# Side-chain preferences of an antibody Fv directed at an ArsR family regulator

The target was a bacterial transcriptional regulator of the ArsR family. The site lay on its short β-strands and the loops and helix ends around them, a surface that mixed prolines with charged and polar side chains.

Target sequence: MELSMTHNLTDPMIEEVSGLFSALGDISRLKVLRTLLNASEPLSQGAVAKKAGLNQANASKHLSCLVRSGLVKRDPDGNTVYYSLVQPLVSNLCDLVCGHVSSRAKSTYQALR

Starting Fv sequence: VH: QVQLQESGPGLVKPSETLSLTCTVSGFSVSDYSLHWVRQAPGKGLEWLGVIEDAGIIYYNTPFTSRLTISVDTSKNQFSLKLSSVTAADTAVYYCARQKIQALPHWGQGTLVTVSS VL: EIVLTQSPDFQSVTPKEKVTITCRASQSVKYYLHWYQQKPDQSPKLLIKHANKLESGIPSRFSGSGSGTDFTLTINSLEAEDAATYYCQQTYDVLSTFGQGTKLEIK

Backbone model:
């Protein structure tokens, strides 16, 4: 059951929400999210690095941040860890935000014609 | 060798709490995501919930008020408690270990009957 | 909730024939769809992961295809041991679900 009326913005809630949006405020980290969004399976850190155009240390740092923020989950298999998105949260966020950005861009284009 | 084994009482009275333990070997409960799945006699598989290696727990929506999943790392076990049971909770209960989101390792299952 | 609907519920099949089982999701699960085989009084056994990837130790007569909402499990030359109930599972949503199952019997 979804309870949409319980948006209590207490100070602890504001801190949690701030942390989540801070995780999304990095271009390299958004490339990691895009890589996972486009993947047909969970990806190892090496696969994420390669597909996102990041070195291993950078990919590791961003994946760790995304895991701590609750946007990416880990799936260990022996010595290798695989990563995937926390769904449907990430897709819903992307659809909403990208939709808003596209709308604004379209409105700007129309106003300048 | 990866093994999972369910244990607990086979008979539970209505309105009481069903309590099961999954004892694992060949790996640590803290290193993998672990699932509970049940199957009522003659019926299909029903996913109950997961405890992830980081400790985050997700419950299937109908069970959020009645179901508790927990882990005991010192005993290498994880557990299920389902409160306020009815005959509808009669099922074979399985624990399973996740590998890259799929479930390749399952316990043998344990039948729990809810009856007066 | 993502509902998985399998077809058919039941099928009586002849050995060596090709068998197709479908799974339809109520919304896109991308490639996060897995197939299991369950024989009577046994635990489920993983066959196919991520729509089309054969699990280690599973015979090559099993294959999977599809993405998004429409998925297919194929047994290319049915053997008697393949008589079982087959389930699809989605793991796109953190709240996973199973299909209702498809029972195959040998004629």
């Amino acid at each position: 059951m979804e309870l949409s009326m319980t948006h209590n913005l207490t100070d602890p809630m504001i801190e949690e929400v701030s942390g989540l949006f801070s995780a999304l405020g990095d271009i390299s980290r958004l490339k990691v999210l895009r890589t996972l969004l486009n993947a047909s399976e969970p990806l190892s850190q090496g696969a994420v690095a390669k597909k996102a155009g990041l070195n291993q240390a950078n990919a590791s740092k961003h994946l760790s941040c995304l895991v701590r923020s609750g946007l990416v989950k880990r799936d260990p298999d022996g010595n290798t860890v695989y990563y995937s998105l926390v769904q449907p949260l990430v897709s819903n966020l992307c659809d909403l935000v990208c939709g808003h950005v596209s709308s604004r861009a379209k409105s700007t284009y129309q106003a300048l014609r | 060798q990866v093994q999972l084994q369910e244990s607990g009482p086979g008979l539970v009275k209505p309105s009481e709490t069903l309590s099961l333990t999954c004892t694992v070997s060949g790996f640590s409960v803290s290193d993998y995501s672990l699932h509970w799945v049940r199957q009522a006699p003659g019926k299909g598989l029903e996913w109950l919930g997961v405890i992830e290696d980081a400790g985050i727990i997700y419950y299937n929506t109908p069970f959020t008020s009645r179901l508790t999943i927990s882990v005991d790392t010192s005993k290498n076990q994880f557990s299920l408690k389902l409160s306020s049971v009815t005959a509808a909770d009669t099922a074979v209960y399985y624990c399973a270990r996740q590998k890259i989101q799929a479930l390749p390792h399952w316990g043998q299952g344990t039948l729990v009957t809810v009856s007066s | 909730e993502i509902v998985l609907t399998q077809s058919p519920d039941f099928q009586s099949v002849t050995p060596k024939e090709k068998v197709t089982i479908t799974c339809r999701a109520s919304q896109s699960v991308k490639y996060y769809l897995h197939w299991y085989q369950q024989k009577p009084d046994q635990s489920p056994k993983l066959l196919i992961k991520h729509a089309n990837k054969l699990e280690s130790g599973i015979p090559s007569r099993f294959s999977g295809s599809g993405s998004g909402t429409d998925f297919t499990l194929t047994i290319n030359s049915l053997e008697a041991e393949d008589a079982a109930t087959y389930y699809c599972q989605q793991t796109y949503d953190v709240l996973s679900t199973f299909g209702q199952g498809t029972k195959l019997e040998i004629k």

All structures and effects on binding reported here were computed by a predictive model, not measured in the laboratory. Binder residues are marked HC (heavy chain) or LC (light chain), and unmarked residues belong to the target. Numbering runs sequentially along each chain and follows no antibody scheme.

In the starting model, CDR-H3 lay against Pro42, Asp75 and Asp77, while the other heavy-chain loops met Lys73, Arg74 and Pro76. The light chain covered the loop around Ser40 and the stretch from Val86 to Ser91. Each variant was built on, and compared with, the current lead, meaning the best design up to that point. Initially this was the starting Fv.

## 1. HC Gln101 to Leu and LC Tyr32 to Asn

Once HC Gln101 to Leu and LC Tyr32 to Asn were introduced, the predicted interaction persisted essentially unaltered, and the starting Fv remained the current lead. In CDR-H3, leucine kept the contact with Pro42 and the backbone hydrogen bond to Asp75, but gave up glutamine's hydrogen bond to Ser84. In CDR-L1, the smaller asparagine lost tyrosine's contacts with Glu41 and Pro42. Neighbouring LC Tyr31 took up these residues and Ala39, which may have cushioned the loss.

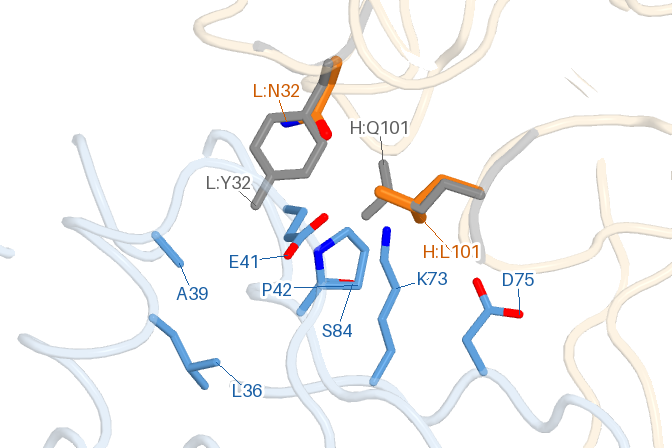
HC Gln101 to Leu and LC Tyr32 to Asn near Glu41, Pro42, Asp75 and Ser84, with old side chains in gray, new ones in orange and target residues in blue. Dashes in these pictures mark polar contacts in a single prediction; the text counts only contacts that most of the models share.

## 2. HC Asp53 to Ser and HC Ile100 to Met

Carrying HC Asp53 to Ser and HC Ile100 to Met, the binder was predicted to bind less readily, and neither mutation was kept. The CDR-H2 aspartate had formed a salt bridge with Arg74 and touched Pro76, while the CDR-H3 isoleucine had rested on Pro42 and Tyr82. The variant could not be placed reliably on the target, so its contacts offered no explanation.

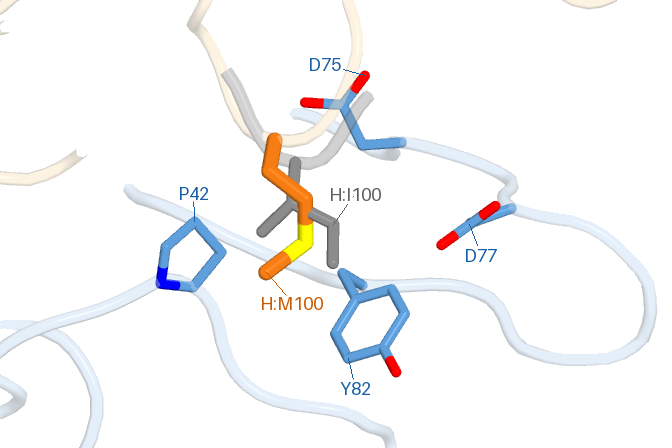
HC Ile100 to Met beside Pro42, Asp75, Asp77 and Tyr82.

## 3. HC Asp53 to Ser and LC Tyr32 to Leu

With HC Asp53 to Ser and LC Tyr32 to Leu introduced, the computed affinity held roughly steady, and the current lead stood. Serine traded the salt bridge and the Pro76 contact for a hydrogen bond to the Arg74 backbone. Leucine made no lasting contact, LC Tyr31 again moved onto Glu41 and Pro42, and HC Gln101 left Pro42. Since serine was tolerated here, methionine seemed the likelier liability in variant 2, although it was never tested alone.

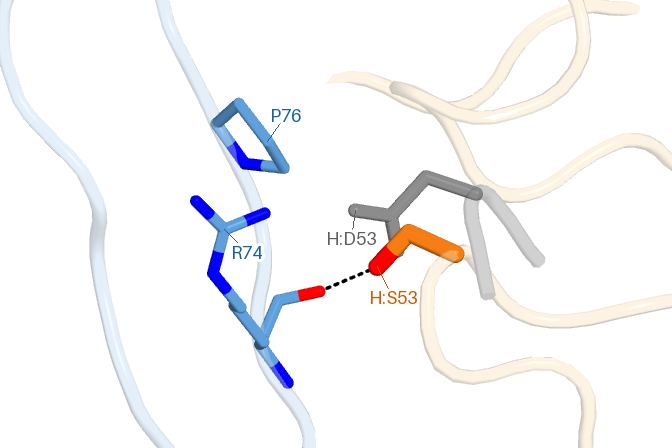
HC Asp53 to Ser beside Arg74 and Pro76.

## 4. HC Gln101 to Leu

Once HC Gln101 to Leu was introduced alone, the modelled interaction strengthened, and this variant became the current lead. The Pro42 contact and the backbone bond to Asp75 survived, while the bond to Ser84 disappeared. A medium-sized aliphatic side chain probably suited the nonpolar proline ring better than an amide, which is costly to remove from water. The comparison also implied that LC Tyr32 to Asn had cancelled this benefit in variant 1.

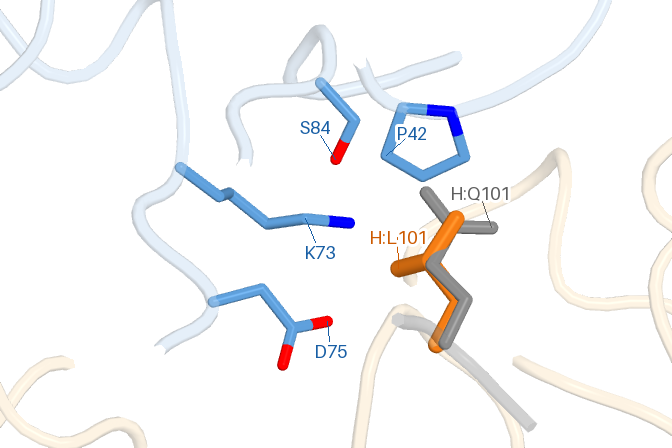
HC Gln101 to Leu among Pro42, Lys73, Asp75 and Ser84.

## 5. HC Lys99 to Thr and HC Ile100 to Val

Bearing HC Lys99 to Thr and HC Ile100 to Val, the binder was expected to bind more readily, and both CDR-H3 mutations were carried forward. Threonine stayed against Asp77 without lysine's salt bridge. Valine preserved the contacts with Pro42 and Tyr82 and the backbone bond to Asp75, and also reached Asp77. Elsewhere, LC Tyr31 replaced LC Tyr32 on Glu41 and Pro42, and HC Glu52 drew back from Lys73. Compact β-branched residues may have seated the loop better, but their separate contributions were unresolved.

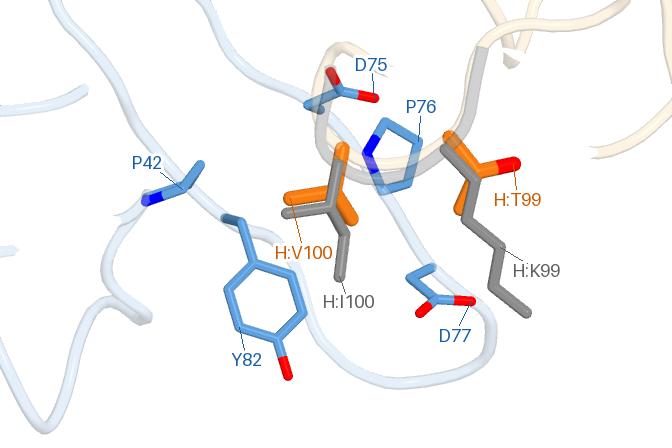
HC Lys99 to Thr and HC Ile100 to Val against Pro42, Asp75, Asp77 and Tyr82.

## 6. LC Tyr92 to Lys

With LC Tyr92 to Lys introduced, the predicted affinity fell sharply, and the mutation was discarded. This CDR-L3 tyrosine had lain against Gln87 and Pro88 and formed a hydrogen bond with Ser91. Lysine only grazed the first two and lost the bond, while LC Tyr31 slipped off Ala39, Glu41 and Pro42. A flexible, charged chain apparently could not replace a broad ring tipped with a hydroxyl.

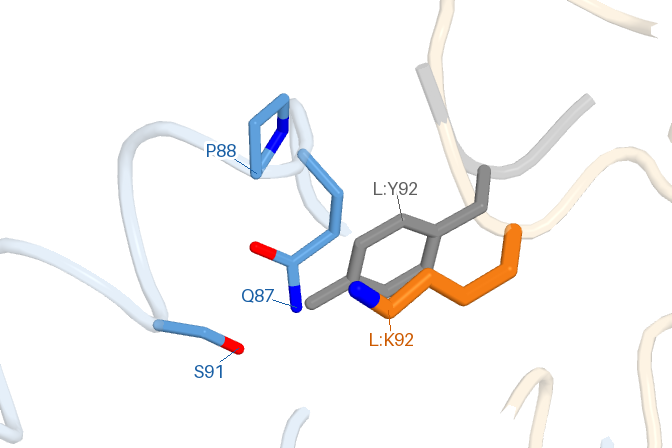
LC Tyr92 to Lys beside Gln87, Pro88 and Ser91.

## 7. HC Tyr32 to Leu and HC Glu52 to Thr

Once HC Tyr32 to Leu and HC Glu52 to Thr were introduced, the computed interaction weakened, and the current lead was retained. Leucine in CDR-H1 lost the tyrosine's contact with Pro76, and threonine in CDR-H2 lost even the glutamate's marginal contact with Lys73. The Fv also shifted on the target. Aromatic rings pack well against proline, so removing one was a plausible cost, though either mutation could have been responsible.

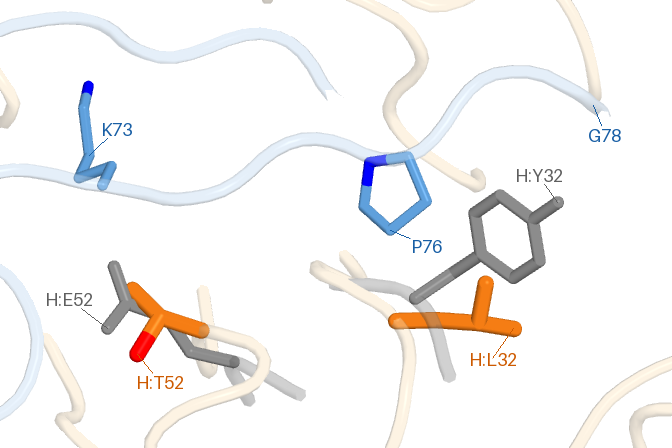
HC Tyr32 to Leu and HC Glu52 to Thr near Lys73, Pro76 and Gly78.

## 8. LC Tyr92 to Asp

Given LC Tyr92 to Asp, the binder was predicted to bind far less readily, and the variant was set aside. The short carboxylate merely brushed Gln87 and reached neither Pro88 nor Ser91, and LC Tyr31 again withdrew from Ala39, Glu41 and Pro42. Because both charges had fared badly here, the loss of tyrosine's shape and hydrogen bond seemed to matter more than the sign of the charge.

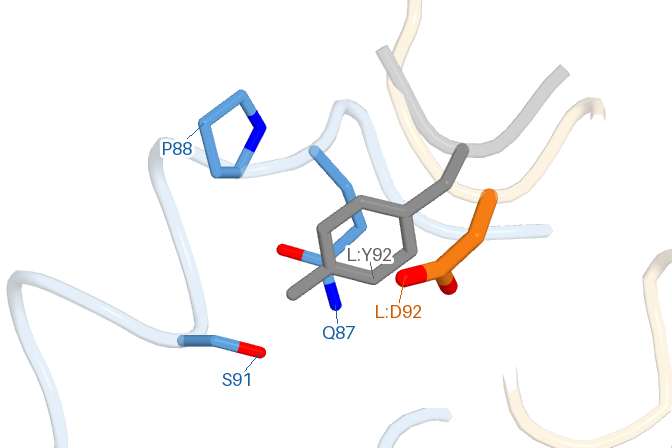
LC Tyr92 to Asp beside Gln87, Pro88 and Ser91.

## 9. HC Glu52 to Leu and HC Ile56 to Tyr

With HC Glu52 to Leu and HC Ile56 to Tyr introduced, the modelled affinity rose, and this CDR-H2 pair entered the current lead. Leucine settled against Lys73, presumably along its aliphatic stem. Whereas isoleucine had made no stable contact, tyrosine spread over Arg68, Ser69 and Gly70 and hydrogen-bonded to the Arg68 backbone. The Fv shifted, bringing LC Val94 onto Val86 and returning LC Tyr32 to Glu41 and Pro42 in place of LC Tyr31. The wider heavy-chain footprint probably underlay the gain, which could not be divided between the mutations.

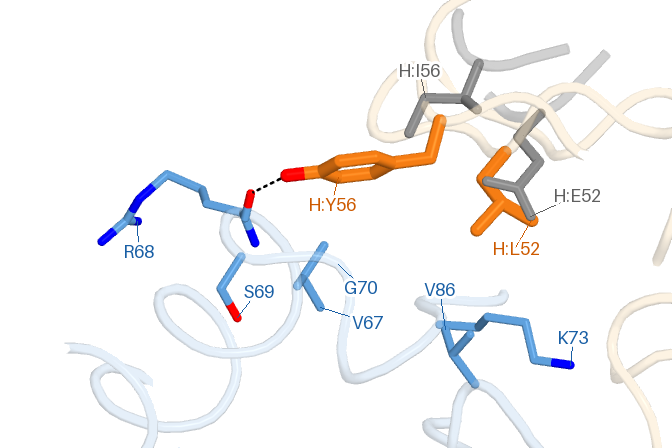
HC Glu52 to Leu and HC Ile56 to Tyr with Arg68, Ser69, Gly70 and Lys73.

## 10. HC Leu101 to Tyr and LC Lys53 to Tyr

Once HC Leu101 to Tyr and LC Lys53 to Tyr were introduced, the predicted interaction weakened greatly, and both were rejected. Each tyrosine hydrogen-bonded to Glu41, but the CDR-L2 lysine's salt bridge to that residue was gone. Moreover, HC positions 100 and 101 lost their backbone bonds to Asp75, and HC Thr99 left Asp77. The bulky heavy-chain tyrosine may have prised CDR-H3 from the strand, with the missing charge pair possibly adding to the cost.

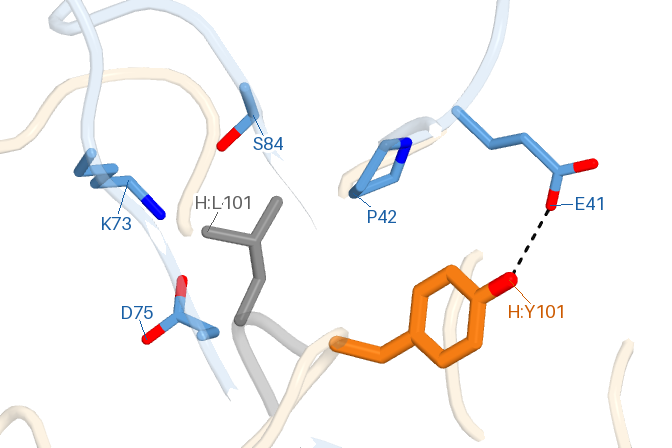
HC Leu101 to Tyr among Glu41, Pro42, Asp75 and Ser84.

## 11. HC Asp53 to Ser and LC Tyr31 to Arg

Carrying HC Asp53 to Ser and LC Tyr31 to Arg, the binder was expected to bind much as before, and the current lead was unchanged. Serine again exchanged the Arg74 salt bridge for a bond to that residue's backbone. In CDR-L1, arginine maintained the contact with Ser40 and added a main-chain hydrogen bond to it, and LC Lys30 also met Ser40. Both positions appeared to accept other polar arrangements.

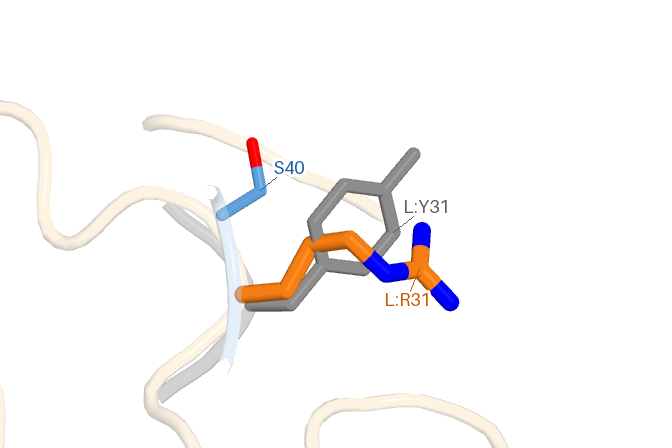
LC Tyr31 to Arg beside Ser40.

## 12. HC Ser33 to Asn and HC Leu101 to Phe

With HC Ser33 to Asn and HC Leu101 to Phe introduced, the computed affinity fell, and neither was adopted. Asparagine in CDR-H1 bonded to the backbone of Arg74, a residue that serine had scarcely reached. Phenylalanine kept leucine's interactions and also pressed against Lys73 through Asp75 and Tyr82 through Ser84, while HC Leu52 lost Lys73. These richer contacts did not readily explain the decline. Crowding by the ring would fit variant 10 as well, but neither aromatic was examined alone.

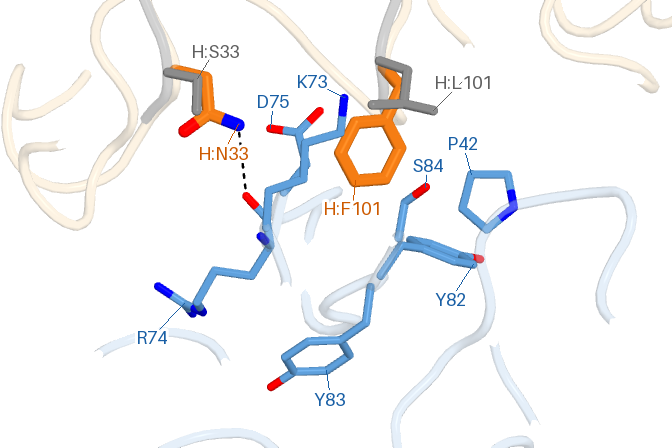
HC Ser33 to Asn and HC Leu101 to Phe with Pro42, Lys73, Arg74, Asp75 and Tyr82.

## 13. HC Leu52 to Gly

Once HC Leu52 to Gly was introduced, the modelled interaction weakened, so leucine stayed. Removing the side chain abolished the contact with Lys73, and a new bond from HC Tyr56 to the Gly70 backbone did not compensate. This single mutation supported a role for nonpolar packing against the lysine, although glycine may also have loosened the loop.

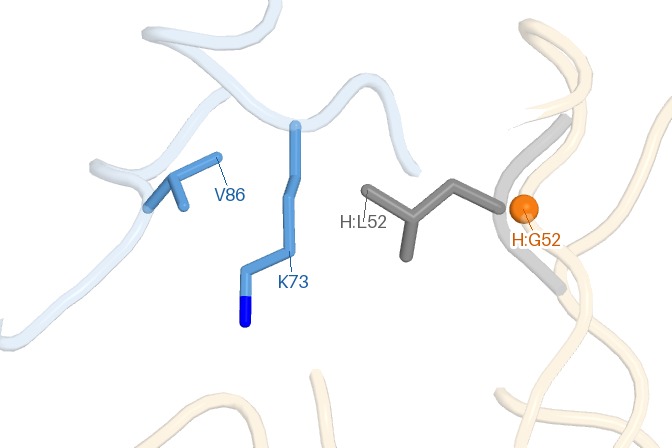
HC Leu52 to Gly near Lys73 and Val86.

## 14. HC Tyr56 to Phe

Bearing HC Tyr56 to Phe, the binder was predicted to bind about as readily as before, and the current lead kept its tyrosine. Phenylalanine still covered Arg68, Ser69 and Gly70 but could not bond to the Arg68 backbone. The hydroxyl therefore seemed dispensable, suggesting that this position contributed through its ring.

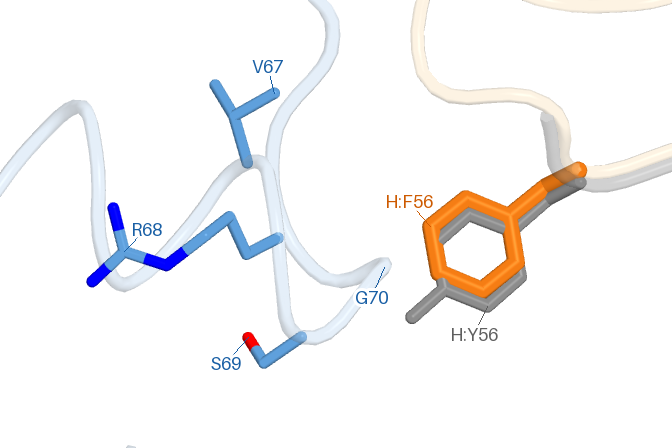
HC Tyr56 to Phe against Val67, Arg68, Ser69 and Gly70.

## 15. HC Tyr56 to Leu and LC Tyr92 to Leu

With HC Tyr56 to Leu and LC Tyr92 to Leu introduced, the predicted affinity fell, and the variant was dropped. HC Leu56 retained only Gly70, while LC Leu92 hardly met Gln87 and offered no bond to Ser91. Hydrophobicity without the reach of a flat ring seemed insufficient, though the loss could not be assigned to either site.

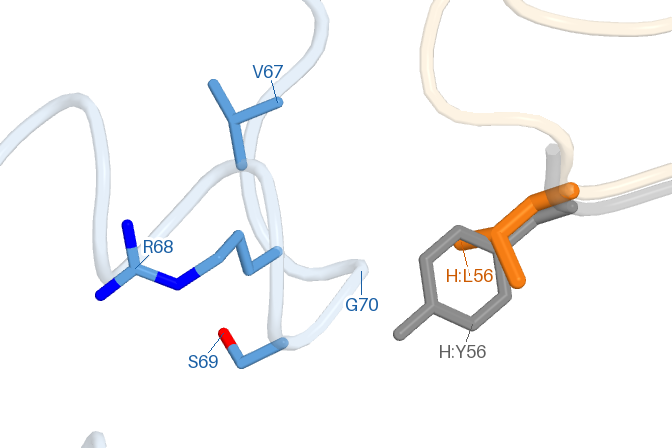
HC Tyr56 to Leu near Val67, Arg68, Ser69 and Gly70.

## 16. HC Asp31 to Pro

Once HC Asp31 to Pro was introduced, the computed interaction persisted with little change, and the mutation was not taken forward. The CDR-H1 aspartate had only skimmed Arg74 and Pro76, and proline just skimmed Pro76. This peripheral position apparently depended little on charge or backbone freedom.

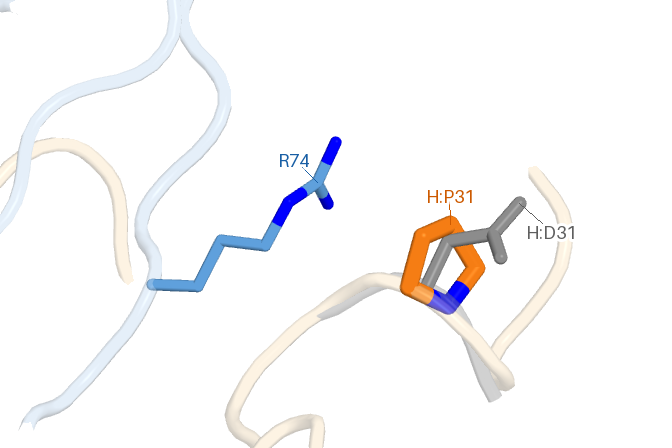
HC Asp31 to Pro near Arg74.

## 17. LC Tyr92 to His and LC Val94 to Tyr

Given LC Tyr92 to His and LC Val94 to Tyr, the binder was expected to bind less readily, and both CDR-L3 mutations were discarded. Histidine stayed on Gln87 but lacked the bond to Ser91. The new tyrosine preserved the main-chain bond with Gln87, while its side chain lay on Gln87 and Pro88 instead of Val86. Additional contacts, including LC Asp93 with Pro88, appeared not to repay what was lost at Ser91, Val86 or both.

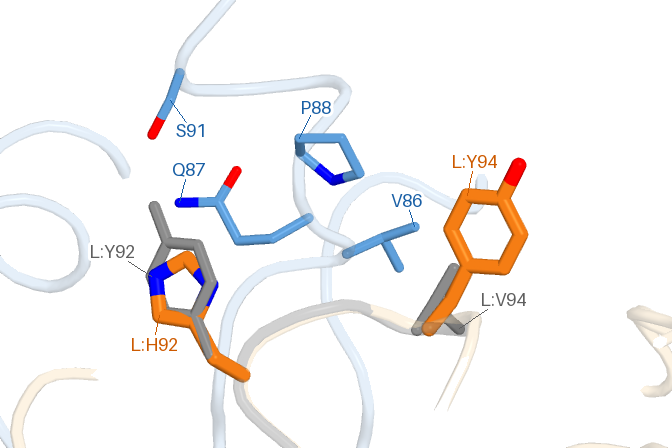
LC Tyr92 to His and LC Val94 to Tyr with Val86, Gln87, Pro88 and Ser91.

## The best design and the preferences of the site

Variant 9 was the best design overall, with a confidently modelled interface and predicted binding far better than that of the starting Fv. It carried HC Glu52 to Leu, HC Ile56 to Tyr, HC Lys99 to Thr, HC Ile100 to Val and HC Gln101 to Leu.

Final Fv sequence: VH: QVQLQESGPGLVKPSETLSLTCTVSGFSVSDYSLHWVRQAPGKGLEWLGVILDAGYIYYNTPFTSRLTISVDTSKNQFSLKLSSVTAADTAVYYCARQTVLALPHWGQGTLVTVSS VL: EIVLTQSPDFQSVTPKEKVTITCRASQSVKYYLHWYQQKPDQSPKLLIKHANKLESGIPSRFSGSGSGTDFTLTINSLEAEDAATYYCQQTYDVLSTFGQGTKLEIK

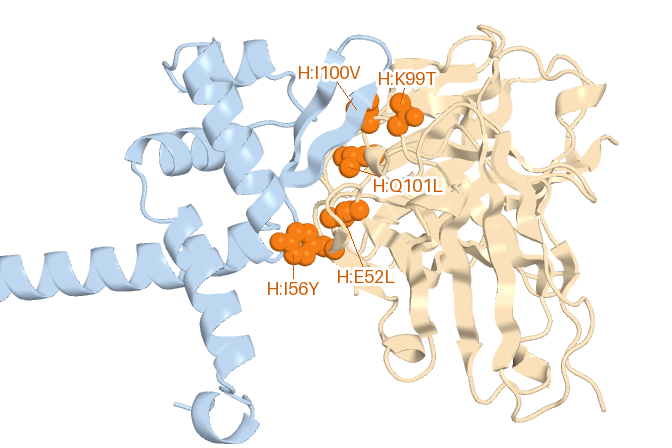
The whole final complex, with the target in pale blue, the binder in pale orange and the side chains that differ from the start as orange spheres.

The predictions favoured a CDR-H3 with modestly sized side chains. HC Thr99, Val100 and Leu101 together fitted against Pro42, Asp77 and Tyr82, while the loop backbone and HC Gln98 bonded to Asp75. Around this core, they favoured an aliphatic residue at HC 52 against Lys73, an aromatic ring at HC 56 over Arg68 through Gly70 and, most clearly, tyrosine at LC 92 against Gln87 and Ser91. Paired mutations gave less direct support for keeping HC Tyr32, LC Tyr32, LC Lys53 and LC Val94, whereas HC 31, HC 53 and LC 31 tolerated the replacements tried.

The models argued against a charged residue at LC 92, glycine at HC 52 and, more tentatively, methionine at HC 100 or an aromatic at HC 101. Salt bridges to Arg74 and Asp77 appeared dispensable, and extra contacts did not by themselves raise predicted affinity. What the predictions favoured was side chains sized to their patch of the surface, with the backbone bonds to Asp75 left intact.